The target was a Knr4/Smi1-like domain-containing protein from Haliscomenobacter. Its site combined hydrophobic helix, strand and loop residues with acidic side chains and exposed loop backbone.

Target sequence: MNANLFVIHESSSRSEDVIQKLESVLTFKLPKDYVEFIIEFDKFNFLTLLIDPIPKVQSLDLYFSERMVIEEIFNLDTIEKIYFEEKFLDLQLIKKTGVLPIGTFLGSRDMIGLGFAEGNYDQIIFLDADQYPMSNEELEEFPNFGLNLEISFNEFISRAKEPDSLE

Starting nanobody: QVQLVQSGGGLVQAGGSLRLSCAASVRIDDLRVMGWYRQAPGKQRELVADIYRRSITYYADSGKGRFTISRDNAKNTVYLQMNRLKPEDTAVYYCHAQERFHFRDEAWGQGTQVTVSS

Co-folded model of the target and the binder:
Amino acid sequence: MNANLFVIHESSSRSEDVIQKLESVLTFKLPKDYVEFIIEFDKFNFLTLLIDPIPKVQSLDLYFSERMVIEEIFNLDTIEKIYFEEKFLDLQLIKKTGVLPIGTFLGSRDMIGLGFAEGNYDQIIFLDADQYPMSNEELEEFPNFGLNLEISFNEFISRAKEPDSLE
Amino acid sequence: QVQLVQSGGGLVQAGGSLRLSCAASVRIDDLRVMGWYRQAPGKQRELVADIYRRSITYYADSGKGRFTISRDNAKNTVYLQMNRLKPEDTAVYYCHAQERFHFRDEAWGQGTQVTVSS
């Protein structure tokens, strides 16, 4: 079942330019379903998403095994801010990791990543904030960061729904 | 760097109420979470309440039903309303925040003593 997301806007040429710039720095094509999602919803903020149980996660005793709550999936404005304007995350380092951070958990510093390299293409990756490398030195220290959740972006987002209540 | 400045606190009799305030040096919409922790003498610091973006809240069992966390975006301030206070609520209360995009960075307020007398 496709995700029921409340987004209205058509894509723009700016949206495609941001994606092309990102792919140029990474030297990889980003997964098609992710690109289409980000372009289609380029001006909407995706805040607080409940993710239906993921088989791989349920088989593990993780703090989010029963209930995964995502604070946000980065829209294009946020991608530009994080990666190009403020450079909170270093794209040259990300290129080496093969995993692009695309969102954040609610209630922790952890992130959701998207694999863009040959071995993890279009896979959703759990990123532990304490192990995700923020420098080349940390990448050498934590070469096996991340946990592959063994689902595609489209599978992941199709499990997303709005919380039962918001105030 | 985010700065958190606390106010409120003090001495109150059991059954009384206090309201703690925490003002942030940045827009609180640029923070992932703000909240309150407390530390009694000889004990570890423990979470009391969190408020996330879109005003989603969480309360630890120790204060659930008695404590209310709220935010005022115009004043960049978060409040903890503490009602029906008990001597066991006596502690130093710390405001806490996590930054939205500096994913490992967090900030702490200076601490405010709350003392509940029997």
């Amino acid at each position: 079942m496709n995700a029921n997301l409340f987004v209205i806007h058509e894509s723009s040429s700016r949206s495609e330019d941001v994606i092309q710039k990102l792919e140029s720095v990474l030297t990889f094509k980003l997964p098609k379903d992710y690109v289409e999602f980000i372009i289609e919803f380029d001006k909407f903020n995706f805040l607080t998403l409940l993710i239906d149980p993921i088989p791989k996660v349920q088989s593990l005793d993780l703090y989010f095994s029963e209930r995964m709550v995502i604070e946000e999936i980065f829209n294009l404005d946020t991608i530009e801010k994080i990666y190009f304007e403020e450079k909170f995350l270093d794209l040259q380092l990300i290129k080496k990791t093969g995993v692009l951070p695309i969102g954040t958990f609610l209630g922790s510093r952890d992130m959701i990543g998207l694999g863009f390299a040959e071995g993890n293409y279009d896979q959703i990756i759990f990123l532990d904030a304490d192990q995700y490398p923020m420098s080349n030195e940390e990448l050498e220290e934590f070469p096996n960061f991340g946990l592959n959740l063994e689902i595609s972006f489209n599978e992941f987002i199709s499990r997303a729904k709005e919380p039962d209540s918001l105030e | 760097q985010v700065q958190l400045v606390q106010s409120g606190g003090g001495l109150v009799q059991a059954g009384g109420s206090l309201r703690l305030s925490c003002a942030a040096s940045v827009r609180i919409d640029d923070l992932r979470v703000m909240g309150w922790y407390r530390q009694a003498p000889g004990k570890q610091r423990e979470l009391v309440a969190d408020i996330y973006r879109r005003s989603i809240t969480y309360y630890a069992d120790s204060g659930k039903g008695r404590f209310t966390i709220s935010r005022d975006n115009a004043k960049n301030t978060v409040y903890l309303q503490m009602n029906r206070l008990k001597p066991e609520d006596t502690a130093v209360y710390y405001c806490h925040a996590q930054e939205r995009f500096h994913f490992r960075d967090e900030a702490w307020g200076q601490g405010t003593q709350v003392t509940v007398s029997s």

All structures and binding outcomes here were computed, not measured. Numbering runs sequentially along each chain, without an antibody scheme.

## Mutant 1: E106→F

E106→F in the binder's CDR3 pushed predicted binding upward. The glutamate had no steady partner, whereas phenylalanine lay against target R109, plausibly because an aromatic face suits arginine's flat, charged end. This mutant became the current lead.

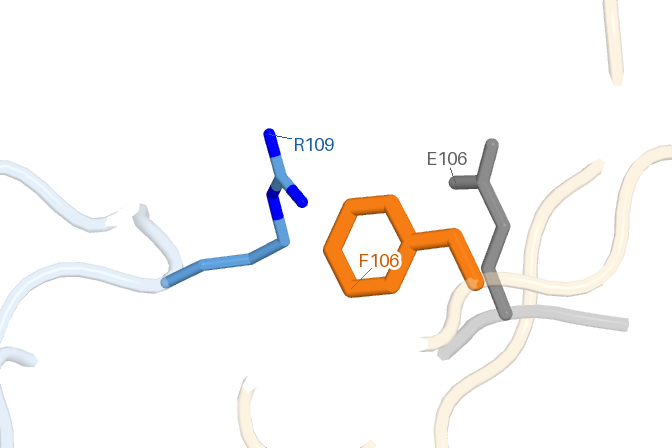
E106→F beside target R109, with the old side chain gray, the new one orange and the target blue. Here and below, any dashes link polar atoms that lie close in one sampled model; the text counts only contacts that most of the models share.

## Mutant 2: F103→N, F106→A

With F103→N and F106→A in CDR3, modelled binding deteriorated sharply. Binder F103 had nestled among target F74, I82, L89 and M111, a greasy patch ill suited to asparagine. The mutant could not be placed reliably, and either lost ring may have been responsible.

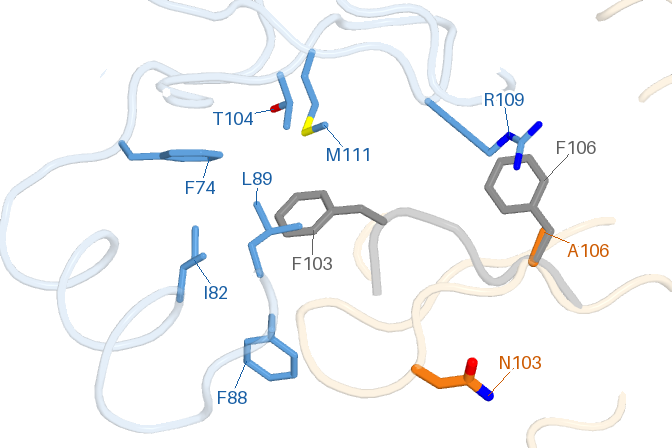
F103→N and F106→A overlaid on the earlier pose, near target F74, L89, R109 and M111.

## Mutant 3: Y52→W, F103→L

Y52→W in CDR2 and F103→L were predicted to weaken binding greatly. The tyrosine had touched target E71 and L106 and hydrogen-bonded to the G107 backbone. Tryptophan may have crowded that loop while leucine underfilled the hydrophobic patch, but no dependable pose emerged.

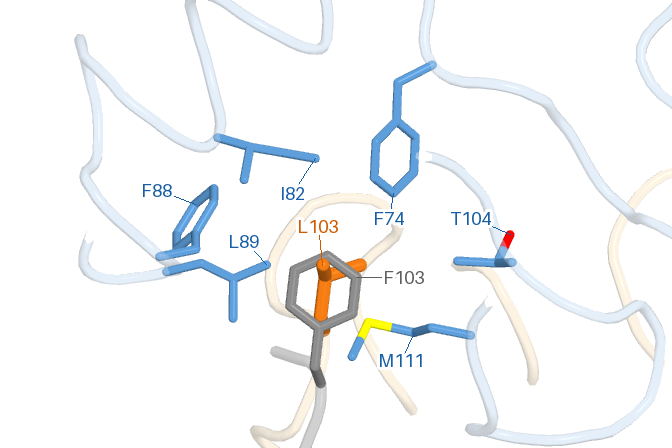
F103→L among target F74, I82, L89 and M111.

## Mutant 4: R32→N, R100→Y

R32→N in CDR1 and R100→Y in CDR3 were highly unfavorable for computed binding. Their respective salt bridges to target E71 and E72 vanished. N32 also lost arginine's backbone hydrogen bonds and merely grazed target S108 and R109, while Y100 hydrogen-bonded to target T104. The pose shifted, drawing binder F101 off target T78 and K81.

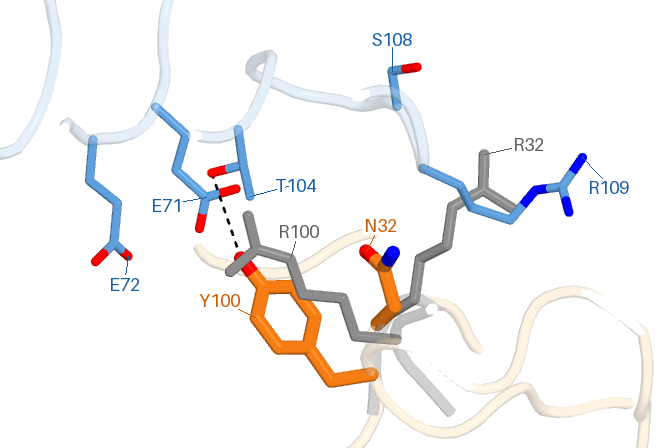
R32→N and R100→Y near target E71, E72 and T104, with the old binder overlaid on the new pose.

## Mutant 5: R104→I, F106→Y

R104→I and F106→Y in CDR3 drove expected binding steeply downward, leaving no credible pose. Binder R104 had paired with target E138, rested on M134 and hydrogen-bonded to the Y132 backbone. Isoleucine's side chain can make neither polar interaction, though the tyrosine may also have contributed.

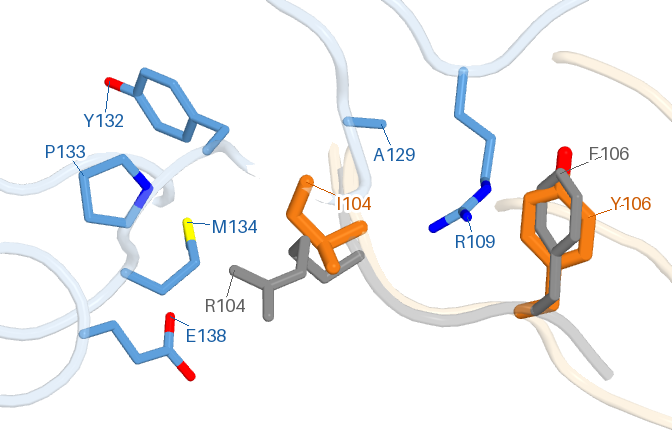
R104→I and F106→Y near target R109, Y132, M134 and E138.

## Mutant 6: D50→E, F103→I

With D50→E in CDR2 and F103→I, predicted binding fell far below the current lead. The aspartate had only brushed target G107. Isoleucine possibly fitted the hydrophobic patch poorly, but the pose was uncertain and the longer acid's effect could not be separated.

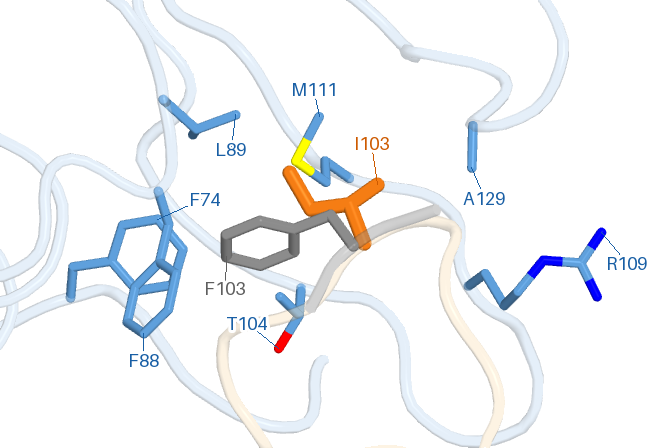
F103→I among target F74, F88, L89 and M111.

## Mutant 7: F101→E, R104→L

F101→E and R104→L in CDR3 were predicted to weaken binding severely, and gave no reliable pose. Binder F101 had covered target T78, K81, I82 and F88. Putting a charge on that largely nonpolar surface and removing the bridge to target E138 were both plausible costs.

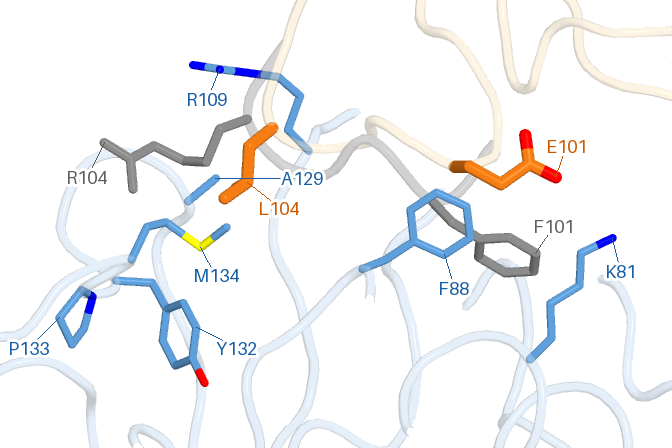
F101→E and R104→L overlaid on the earlier pose, near target K81, F88, Y132 and M134.

## Mutant 8: R100→D

R100→D was unfavorable for modelled binding. The salt bridge to target E72 gave way to a glancing contact with F88, and binder R104 lost its packing against target M134. A short acid probably suited this acidic neighborhood less than a long base.

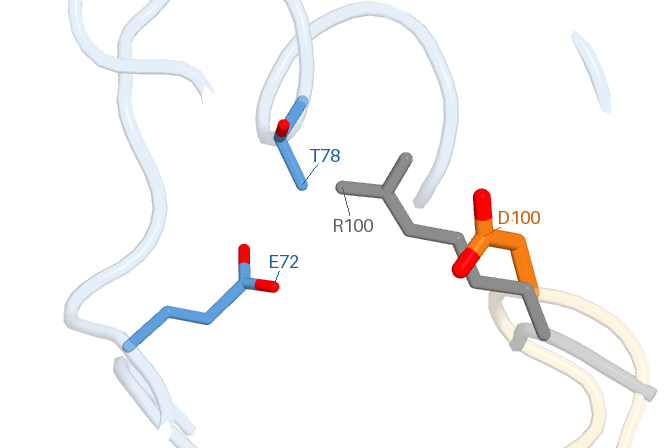
R100→D near target E72 and T78.

## Mutant 9: F106→W

F106→W left predicted binding essentially where it was. Tryptophan leaned on target R109 as phenylalanine had, suggesting that extra ring area added little. The current lead still carried only E106→F.

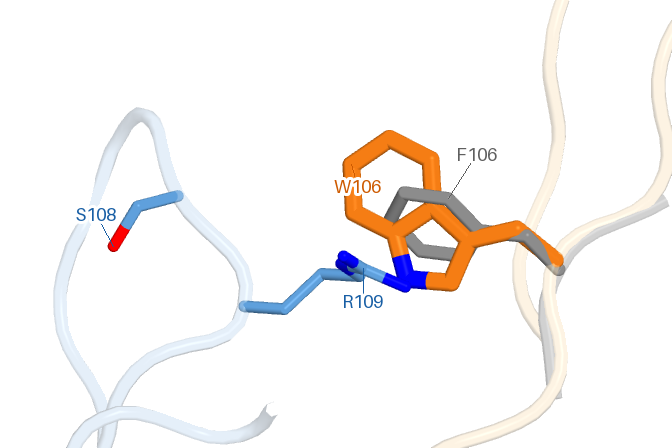
F106→W beside target S108 and R109.

## Mutant 10: Y52→F, F101→L

With Y52→F and F101→L, computed binding improved. Binder residue 52 traded its hydrogen bond and its contacts with target E71 and L106 for packing against G107 and S108. L101 retained target T78, K81, I82 and F88, so a ring appeared unnecessary there. Neither substitution was tested alone, and both entered the current lead.

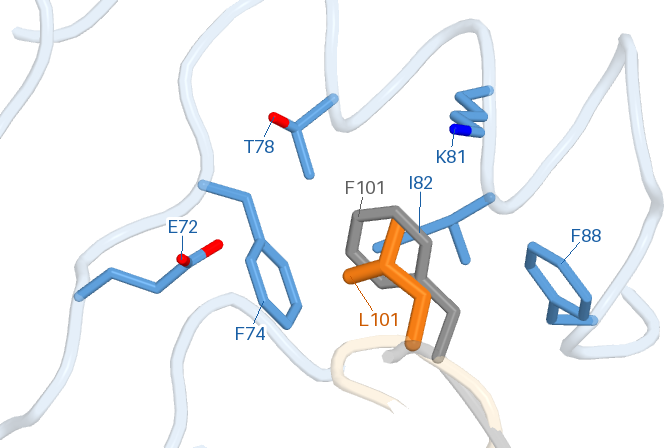
F101→L among target T78, K81, I82 and F88.

## Mutant 11: R32→K, Q98→L

R32→K and Q98→L were predicted to strengthen binding. Lysine touched less of the target but preserved the E71 salt bridge and the hydrogen bonds to the F105 and S108 backbone. In CDR3, leucine replaced glutamine against target R109, perhaps better matching its aliphatic stem. Both were carried forward, their separate effects unknown.

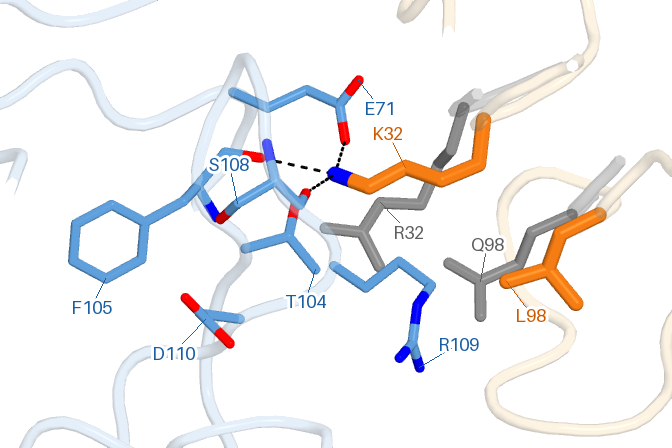
R32→K and Q98→L near target E71, F105, S108 and R109.

## Mutant 12: H102→M

H102→M in CDR3 was strongly unfavorable for expected binding. Both residues touched target F88, so that contact did not explain the drop. The cost may have been indirect: binder F103 exchanged target I82 and F88 for A129 and Y132, and binder R100 lost a hydrogen bond to target T78.

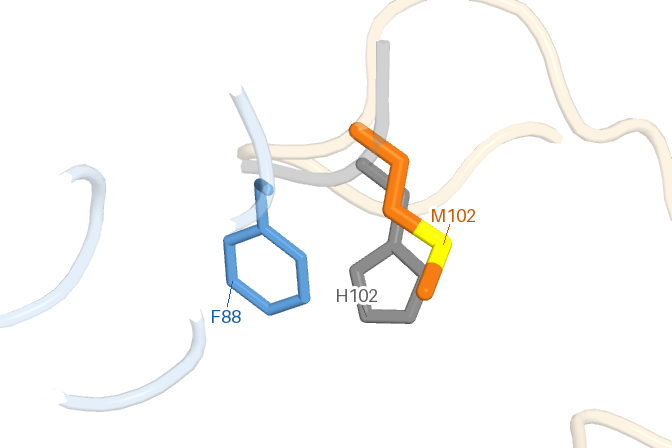
H102→M beside target F88.

## Mutant 13: F103→M

F103→M sent predicted binding sharply downward. Methionine kept target M111 and reached A129 and Y132, but left F74, I82, F88, L89 and M134. A flexible hydrophobic chain apparently could not stand in for the broad ring.

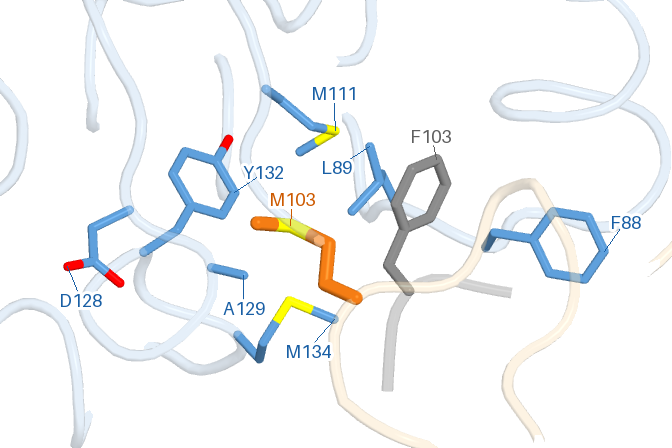
F103→M among target F88, M111, A129 and Y132.

## Mutant 14: F103→V

With F103→V, modelled binding deteriorated greatly against the current lead, and no trustworthy pose remained. Valine was probably too small to span the patch that phenylalanine had covered.

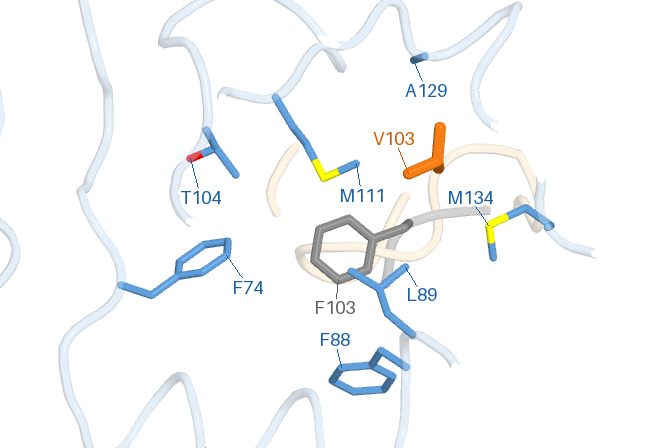
F103→V among target F74, F88, L89 and M111.

## Mutant 15: I56→V, H102→G

I56→V in CDR2 and H102→G were predicted to weaken binding. Valine kept isoleucine's contacts with target L106 and G107, while glycine lost target F88 and may have loosened CDR3. That pointed toward position 102 without isolating it.

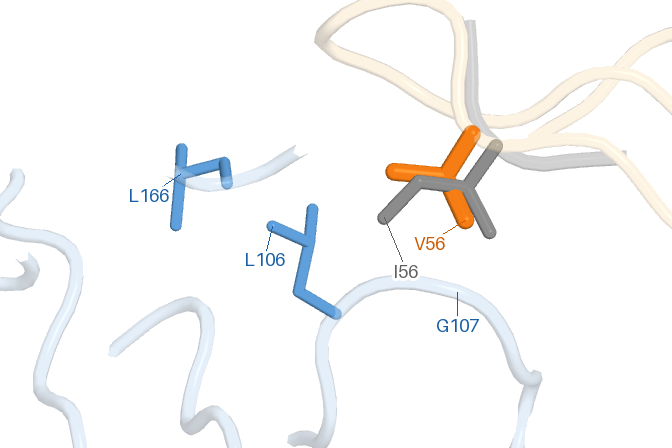
I56→V near target L106, G107 and L166.

## What the predictions favored

Mutant 11 was the best design, carrying R32→K, Y52→F, Q98→L, F101→L and E106→F. Its predicted binding was far better than the starting nanobody's, with moderate confidence in the interface.

Final sequence: QVQLVQSGGGLVQAGGSLRLSCAASVRIDDLKVMGWYRQAPGKQRELVADIFRRSITYYADSGKGRFTISRDNAKNTVYLQMNRLKPEDTAVYYCHALERLHFRDFAWGQGTQVTVSS

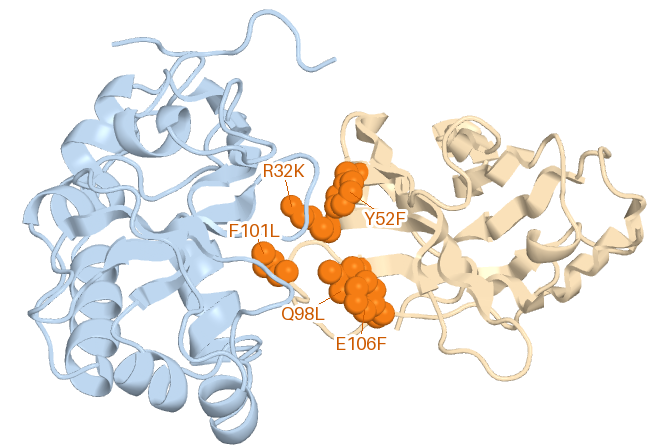
The final complex, with the target pale blue, the binder pale orange and the substituted side chains as orange spheres.

The predictions favored a hydrophobic CDR3 core flanked by positive charges. Binder F103 suited the patch formed by target F74, I82, F88, L89, M111 and M134, supported by leucine or phenylalanine at binder 101 and histidine at 102. Target R109 was served about equally by phenylalanine or tryptophan at binder 106. Around this core, binder K32, R100 and R104 paired with target E71, E72 and E138, respectively. The evidence for binder F52 with L101, and K32 with L98, applied to each pair together.

The models argued against replacing F103, even with another hydrophobic residue, and against methionine at 102 or aspartate at 100. Removing the charge at binder 32 or 104, or placing glutamate at 101 or glycine at 102, also looked risky, although each was seen only alongside another substitution.